User: What chemical problem does this site on the ASCH domain-containing protein from the Rhizobium/Agrobacterium group pose for an antibody Fv?

Target: MQQLAISGDLVASTLAGRKKNTIRAGRRDIVTGPLRLVPGDGSPSFVVEVAEVGHKLADEVTMAEIRENGFAGQRDMLSGMRRFYPHFGPKSEVTVVRWK

Starting design: VH: DVQLQESGPSLVKPSQTLSLTCSVTGDSISNDFWSWIRKFPGNRLEYMGFVLTDLDEFYNPSLKSRISITRDTSKNQYYLDLNSVTTEDTATYYCANRALQYWGQGTLVTVSA VL: DIVLTQSPATLSVTPGNSVSLSCRASQSIKKFLHWYQQKSHESPRLLIKYASESISGIPSRFSGSGSGTDFTLSINSVETEDFGMYFCQQSNNFLITFGGGTKLEIK

Here is the predicted structure of the unmutated complex.
């Protein structure tokens, strides 16, 4: 089963259905179907059902995808990503993994 | 019970690559993600990062350009490579599971000319 | 980075007395705070998870409290085996950080 790590602070909003996607730097080989999310805090892993996978540039991420992730806007997303990818910008590749 | 054991050199020269192995018994490394932590002289602990899959890992931003964490599920081992070391990388290195509940015994690595 | 500040740096105590160790986070980490003991030449030992949750095999004299930014580890009736270093650790996000430690030593 395909797996992705998830930050511990995002587990509650994901389980509650408020967070409905993850946005990852680069092109990731995630497909529709079951995906195991593995929390970084050590809490139990859980499965989401991937409905869509989008490979696009950061500036092509829609406002709906940004809000479903939990970012306030595009600037918030870019700022968050630059913390770990210092050269991350609007033309950087991302993978948007959306689940139901 | 899950057990972790670090192995590798105890002495590395400046500018070389520090390479360590964590051997895991009692669980498959594909069931969790696995971490490296180091403790400097003076008792400061630093989280270095983890590996989950070949394409899903996390590295401390302070180490991003120098660190690689990889795994070999057939050997039930995961690895630390830290490039371009200096004397400031002298530390005791630990491997640990995702929850940081099971730790290896630690291995002291000294970086010295 | 989320900075964890532990105080005091050193705590001297006579066995049988009770002590409290402080950990303060630079921003809210909710209950994503964990406590470790490390004795000389040993690996860290998890004592308390999620601020206050007990760990199987850890003596009940260890307890934790707090949430948000202020956290406390309490040791009721310190025993001679309890001397060593104590660290807090947060797991609020992937960049796990540790406090600088409190050394618990015999008075």
């Amino acid at each position: 089963m395909q797996q992705l790590a998830i930050s511990g602070d995002l587990v509650a909003s994901t389980l509650a259905g408020r967070k409905k996607n993850t946005i990852r730097a680069g092109r990731r080989d995630i497909v529709t179907g079951p995906l195991r999310l593995v929390p970084g805090d050590g809490s139990p892993s859980f499965v989401v059902e991937v409905a869509e996978v989008g490979h696009k540039l950061a500036d092509e991420v829609t406002m709906a995808e940004i809000r479903e992730n939990g970012f306030a806007g595009q600037r918030d997303m870019l700022s968050g990503m630059r913390r770990f990818y210092p050269h991350f910008g609007p033309k950087s590749e991302v993978t948007v993994v959306r689940w139901k | 019970d899950v057990q972790l054991q670090e192995s590798g050199p105890s002495l590395v020269k400046p500018s070389q690559t520090l390479s360590l192995t964590c051997s895991v018994t009692g669980d498959s490394i594909s069931n969790d993600f696995w971490s490296w932590i180091r403790k400097f002289p003076g008792n400061r602990l630093e989280y270095m990062g983890f590996v989950l899959t070949d394409l899903d890992e996390f590295y401390n931003p302070s180490l991003k350009s120098r660190i690689s964490i990889t795994r070999d599920t057939s050997k039930n081992q995961y690895y630390l490579d830290l490039n371009s070391v200096t004397t400031e990388d002298t530390a005791t290195y630990y491997c640990a599971n995702r929850a940081l509940q099971y730790w290896g015994q630690g291995t002291l690595v000294t970086v010295s000319a | 980075d989320i900075v964890l500040t532990q105080s005091p740096a050193t705590l001297s105590v006579t066995p049988g007395n009770s002590v409290s160790l402080s950990c303060r986070a630079s921003q809210s980490i909710k209950k994503f705070l964990h406590w470790y003991q490390q004795k000389s030449h040993e690996s860290p030992r998890l004592l308390i998870k999620y601020a206050s949750e007990s760990i199987s095999g850890i003596p009940s004299r260890f307890s934790g409290s707090g949430s948000g930014t202020d956290f406390t580890l309490s040791i009721n009736s310190v025993e001679t085996e309890d001397f060593g270093m104590y660290f807090c650790q947060q797991s609020n996000n992937f960049l796990i950080t540790f406090g600088g430690g409190t050394k618990l030593e015999i008075k």

Advisor: A binder must cover small hydrophobic side chains while satisfying exposed backbone and charges of both signs. Target Ala5 and Val38 lie on strands, with acidic Asp9 and Asp41 and basic Arg24, Arg28 and Arg83 elsewhere in the site. All structures and binding changes here are computed, not measured.

Binder residues carry HC or LC, for heavy or light chain, and numbering is sequential along each chain. Each round is compared with the template, the best design so far.

User: True or false: LC K30N + LC N92Y would boost affinity.

Advisor: False; predicted affinity falls sharply. LC Lys30 grazes target Asp9, and LC Asn92 hydrogen-bonds through its backbone to Ser7 and Asp9. Tyrosine might crowd that pairing, but the variant has no reliable pose to show it.

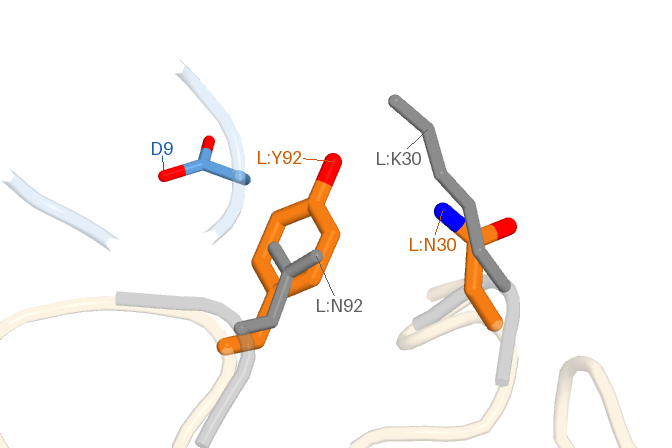
LC K30N + LC N92Y near target Asp9, with old side chains gray, new ones orange and target residues blue. Dashes in these pictures mark polar contacts in a single prediction; the text goes by what most predictions agree on, which may be fewer bonds.

User: Is the HC R98T + LC F94Y variant predicted to bind more strongly?

Advisor: No, far more weakly, and its placement is uncertain. HC Arg98 hydrogen-bonds to the backbone of target Pro39 and Ser43, which threonine is probably too short to reach. LC Phe94 rests on Ala5, Ile6, Ser7 and Gly40, where an added hydroxyl may not fit. Either substitution could be responsible.

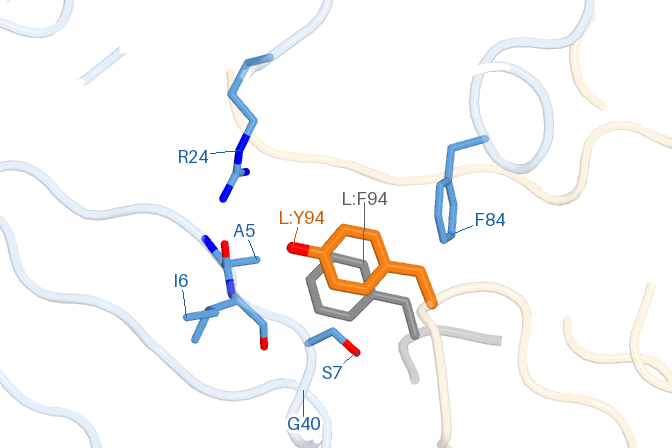
LC F94Y with target Ala5, Ile6, Ser7 and Gly40.

User: Which direction does affinity move with LC F32Y + LC I55L?

Advisor: Downward, in the prediction. LC Tyr32 keeps the phenylalanine's packing against target Gly8, Asp9 and Asp41 and adds a hydrogen bond to the Gly8 backbone. Neither residue at LC 55 makes steady target contact, so the contacts leave the loss unexplained.

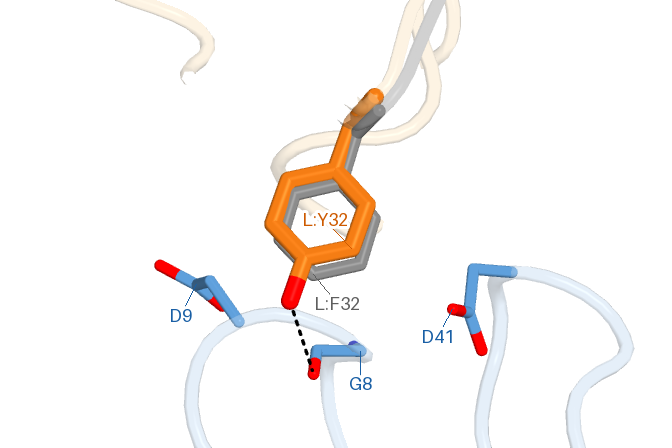
LC F32Y with target Gly8, Asp9 and Asp41.

User: Evaluate LC K30S + LC N92L: better binder, worse binder, or equivalent?

Advisor: About equivalent, as modelled, so the template stays. LC Ser30 gives up a marginal contact with target Asp9. LC Leu92 packs against Asp9 and retains both backbone hydrogen bonds, which need no particular side chain provided the loop holds its shape.

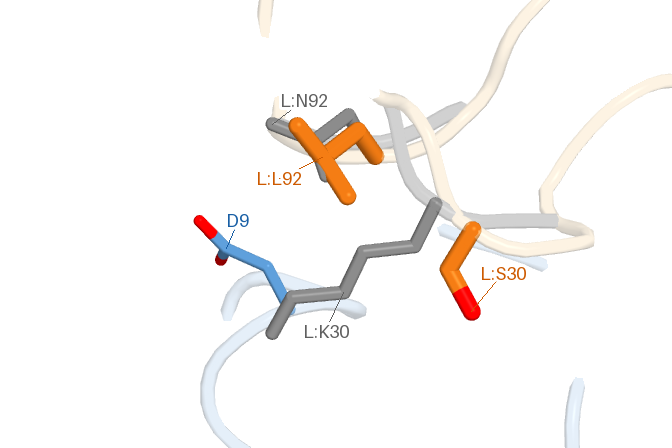
LC K30S + LC N92L beside target Asp9.

User: How would you describe the impact of LC N93H + LC F94M on binding?

Advisor: Strongly negative, most likely, with no dependable pose predicted. LC Asn93 only brushes target Ser7 and Asp9, whereas LC Phe94 packs broadly. Flexible methionine may replace that flat ring poorly, though the histidine could also contribute.

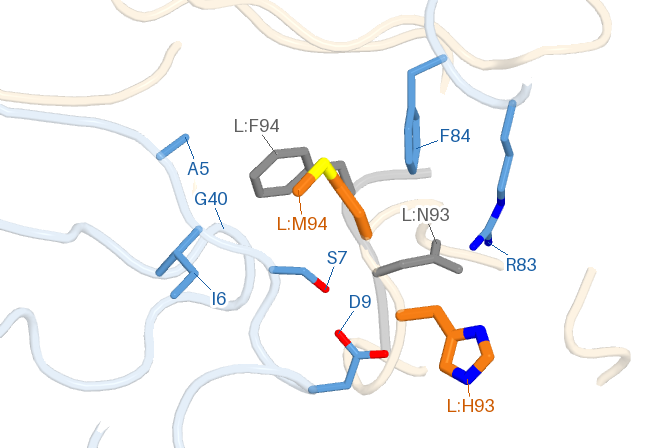
LC N93H + LC F94M with target Ala5, Ile6, Ser7, Asp9 and Gly40.

User: True or false: LC Y50R + LC S91P would raise affinity.

Advisor: False; computed affinity drops steeply. Both original residues pack against target Asp41, and LC Tyr50 also hydrogen-bonds to it. Arginine offers a complementary charge, but proline removes a backbone NH and may distort CDR-L3. Without a trustworthy pose, that remains conjecture.

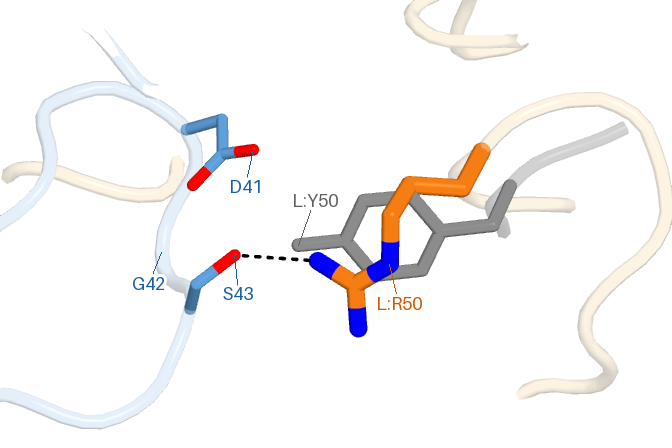
LC Y50R with target Asp41, Gly42 and Ser43.

User: Is HC L52F + HC T53E predicted to bind more strongly?

Advisor: No, much more weakly. HC Phe52 keeps leucine's contacts with target Gln3, Leu4, Ala5 and Val38, and HC Glu53 turns a faint touch on Gln3 into a hydrogen bond. Despite other gains, HC Asp56 loses its salt bridge to Arg28, and HC Arg98 loses its hold on Val38 and Ser43. The larger ring may displace its neighbours.

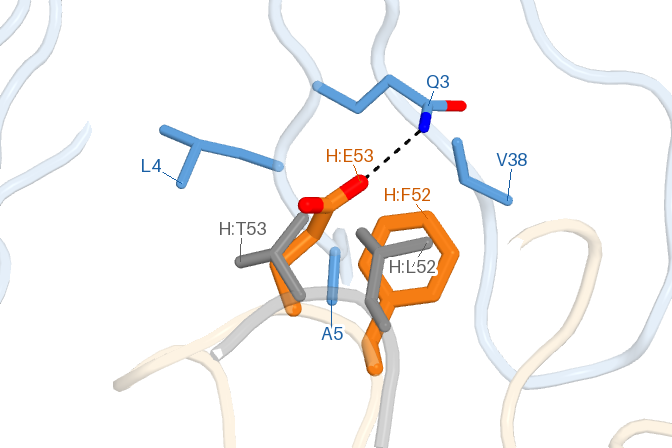
HC L52F + HC T53E with target Gln3, Leu4, Ala5 and Val38.

User: Which way does affinity move with HC D32A + LC K30E?

Advisor: Far downward, by prediction, and the pose is unresolved. HC Asp32 and LC Lys30 only skim target Val38 and Asp9, respectively. Glutamate might repel Asp9, or alanine might unsettle CDR-H1; such light contacts cannot settle it.

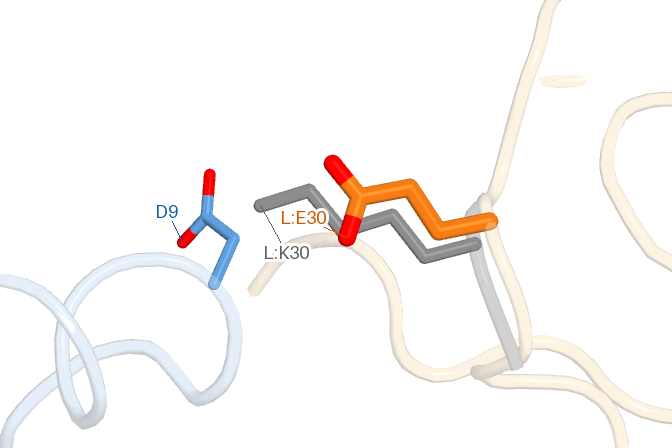
LC K30E near target Asp9, with the variant laid onto the template's pose.

User: Evaluate HC A99S + LC F32L: better, worse, or equivalent?

Advisor: A better binder, as predicted, and the new template. HC Ser99 just grazes target Gly42, as alanine did. LC Leu32 keeps Gly8 and Asp41 but releases Asp9, which LC Asn92 now packs against, while LC Tyr50 loses one hydrogen bond to Asp41. The smaller leucine may fit more comfortably, though neither substitution is tested alone.

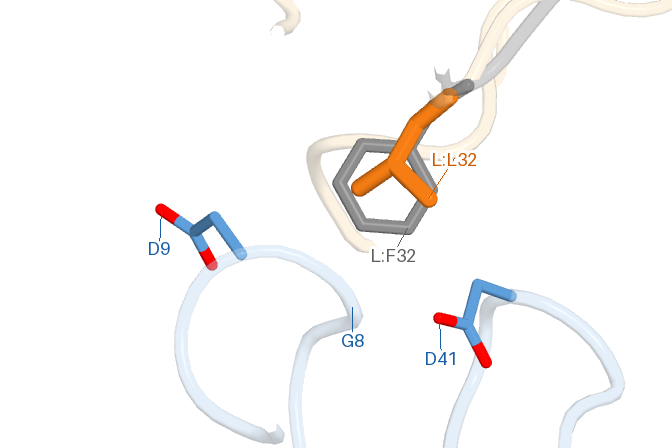
LC F32L with target Gly8, Asp9 and Asp41.

User: What is the impact of HC D56M + LC L95Y?

Advisor: Very negative, the prediction suggests, with no credible pose. HC Asp56 packs against target Leu4, hydrogen-bonds to the Ala5 backbone and forms salt bridges with Arg24 and Arg28. Neutral methionine cannot pair with those charges. LC Leu95 scarcely meets Arg83, though tyrosine adds bulk there.

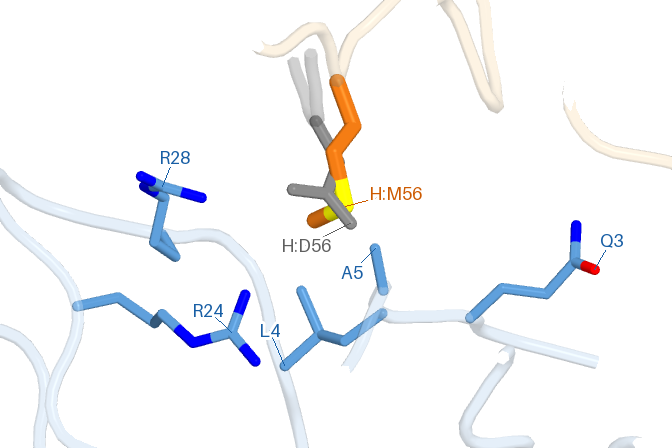
HC D56M overlaid on the template's pose, near target Leu4, Ala5, Arg24 and Arg28.

User: True or false: HC D56M + LC S91N would boost affinity.

Advisor: False; expected affinity falls heavily, and the complex is again poorly defined. Asparagine may crowd target Asp41 where LC Ser91 packs, but the shared loss of the HC Asp56 carboxylate is the simpler inference.

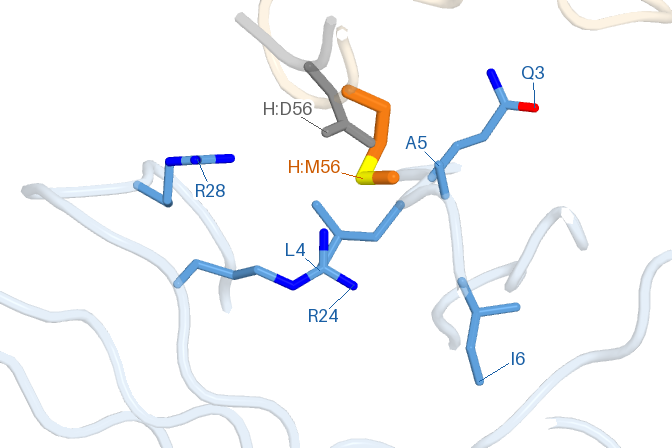
HC D56M near target Ala5, Arg24 and Arg28, superposed on the template's pose.

User: Is HC F58Y + LC L95P predicted to bind more strongly?

Advisor: No, far more weakly, with no convincing placement. HC Phe58 packs against target Phe84, a nonpolar contact that a hydroxyl might disturb. Proline at LC 95, near Arg83, could instead reshape the loop carrying LC Phe94.

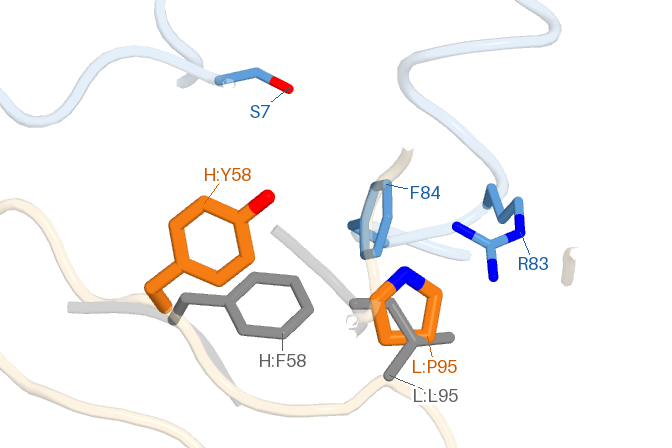
HC F58Y + LC L95P on the template's pose, with target Ser7, Arg83 and Phe84.

User: Where does affinity go with HC D56L + LC L32I?

Advisor: Steeply downward, as computed, and the pose is uncertain. Leucine resembles HC Asp56 in shape but cannot form its salt bridges. Isoleucine's branching may also alter the packing of LC 32 against target Gly8 and Asp41.

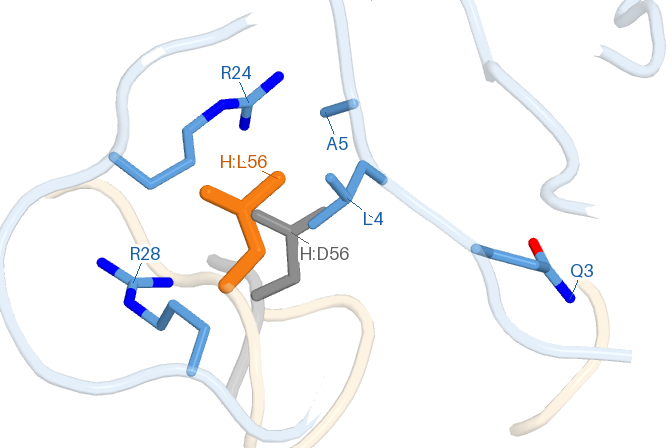
HC D56L with target Leu4, Ala5, Arg24 and Arg28.

User: Evaluate HC L55E + LC I96K: better, worse, or equivalent?

Advisor: Better, in the model, and both enter the template. HC Leu55 and LC Ile96 make only glancing contacts, with target Arg28 and Gly40, respectively. HC Glu55 hydrogen-bonds through its backbone to Arg28 and bonds to the Asp29 backbone, while LC Lys96 bonds to the Gly40 backbone. Together these seem to outweigh the glutamate's closeness to negative Asp29 and the lost contact between HC Phe33 and Pro39.

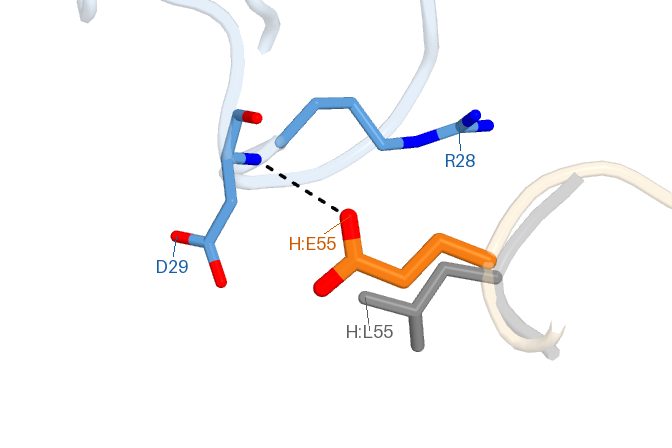
HC L55E with target Arg28 and Asp29.

User: How would you describe the impact of HC F33M + LC Y50K?

Advisor: Predicted to be negligible, so the template stands. HC Met33 keeps target Ala5 and Gly40 and adds Val38. LC Lys50 hydrogen-bonds to Ser43 but gives up tyrosine's contacts with Asp41, and LC Phe94 loses Gly40. Gains and losses may cancel.

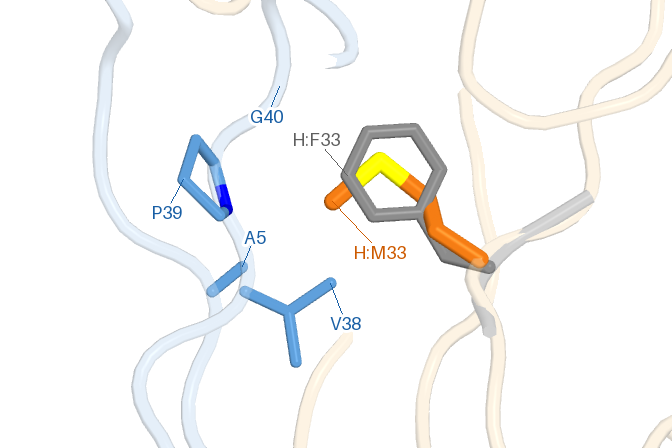
HC F33M with target Ala5, Val38, Pro39 and Gly40.

User: True or false: HC D56L + HC S99G would boost affinity.

Advisor: False; modelled affinity drops greatly. HC Leu56 still packs against target Leu4 but loses the Ala5 hydrogen bond and this template's Arg24 salt bridge. HC Gly99 only brushes Asp41 and Gly42, and HC Phe33 trades Ala5 for Pro39. All four variants lacking HC Asp56 fare badly, suggesting its carboxylate matters.

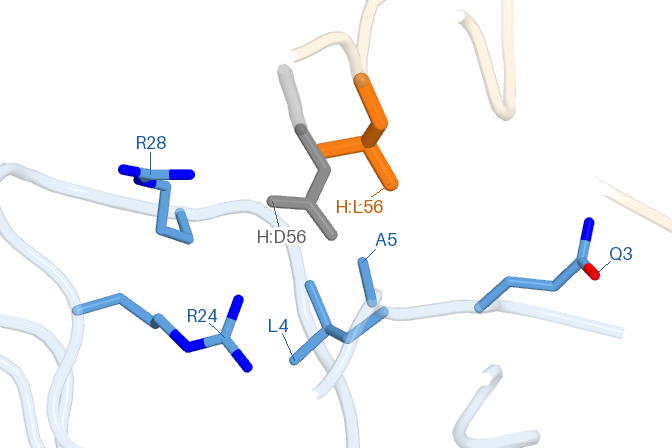
HC D56L with target Gln3, Leu4, Ala5, Arg24 and Arg28.

User: Which design comes out best, and what does this target want?

Advisor: The best carries HC L55E + HC A99S + LC F32L + LC I96K. It is predicted to bind far better than the start, with a confidently modelled interface.

Final design: VH: DVQLQESGPSLVKPSQTLSLTCSVTGDSISNDFWSWIRKFPGNRLEYMGFVLTDEDEFYNPSLKSRISITRDTSKNQYYLDLNSVTTEDTATYYCANRSLQYWGQGTLVTVSA VL: DIVLTQSPATLSVTPGNSVSLSCRASQSIKKLLHWYQQKSHESPRLLIKYASESISGIPSRFSGSGSGTDFTLSINSVETEDFGMYFCQQSNNFLKTFGGGTKLEIK

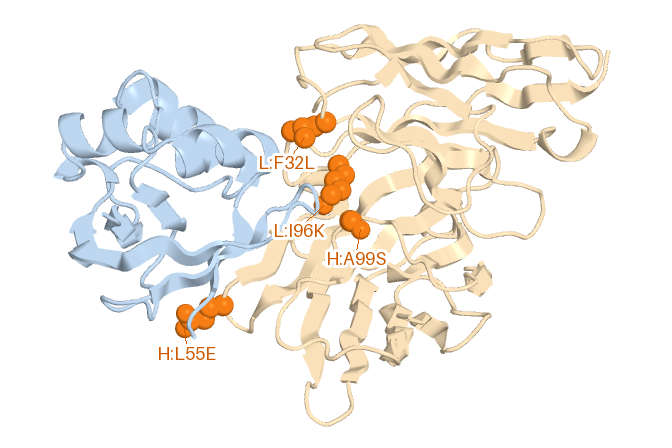
The final complex, with target pale blue, binder pale orange and substituted side chains as orange spheres.

The predictions favor a carboxylate at HC 56 for target Arg24 and the Ala5 backbone, and long hydrogen-bond donors, HC Arg98 and LC Lys96, for the loop backbone from Pro39 to Ser43. HC Glu55 reaches the Asp29 backbone, and the backbone of LC 92 pairs with Ser7 and Asp9.

They also favor hydrophobic cover: HC Leu52, HC Phe33, HC Phe50 and LC Phe94 around target Ala5, HC Phe58 against Phe84, and LC Leu32 against Gly8 and Asp41. Some variation appears tolerable at HC 33 and LC 30, 50 and 92.

Above all, they argue against hydrophobic replacements for HC Asp56. Replacing HC Arg98 or LC Phe94, enlarging HC Leu52 and putting proline into CDR-L3 also look risky, though each comes paired with another substitution.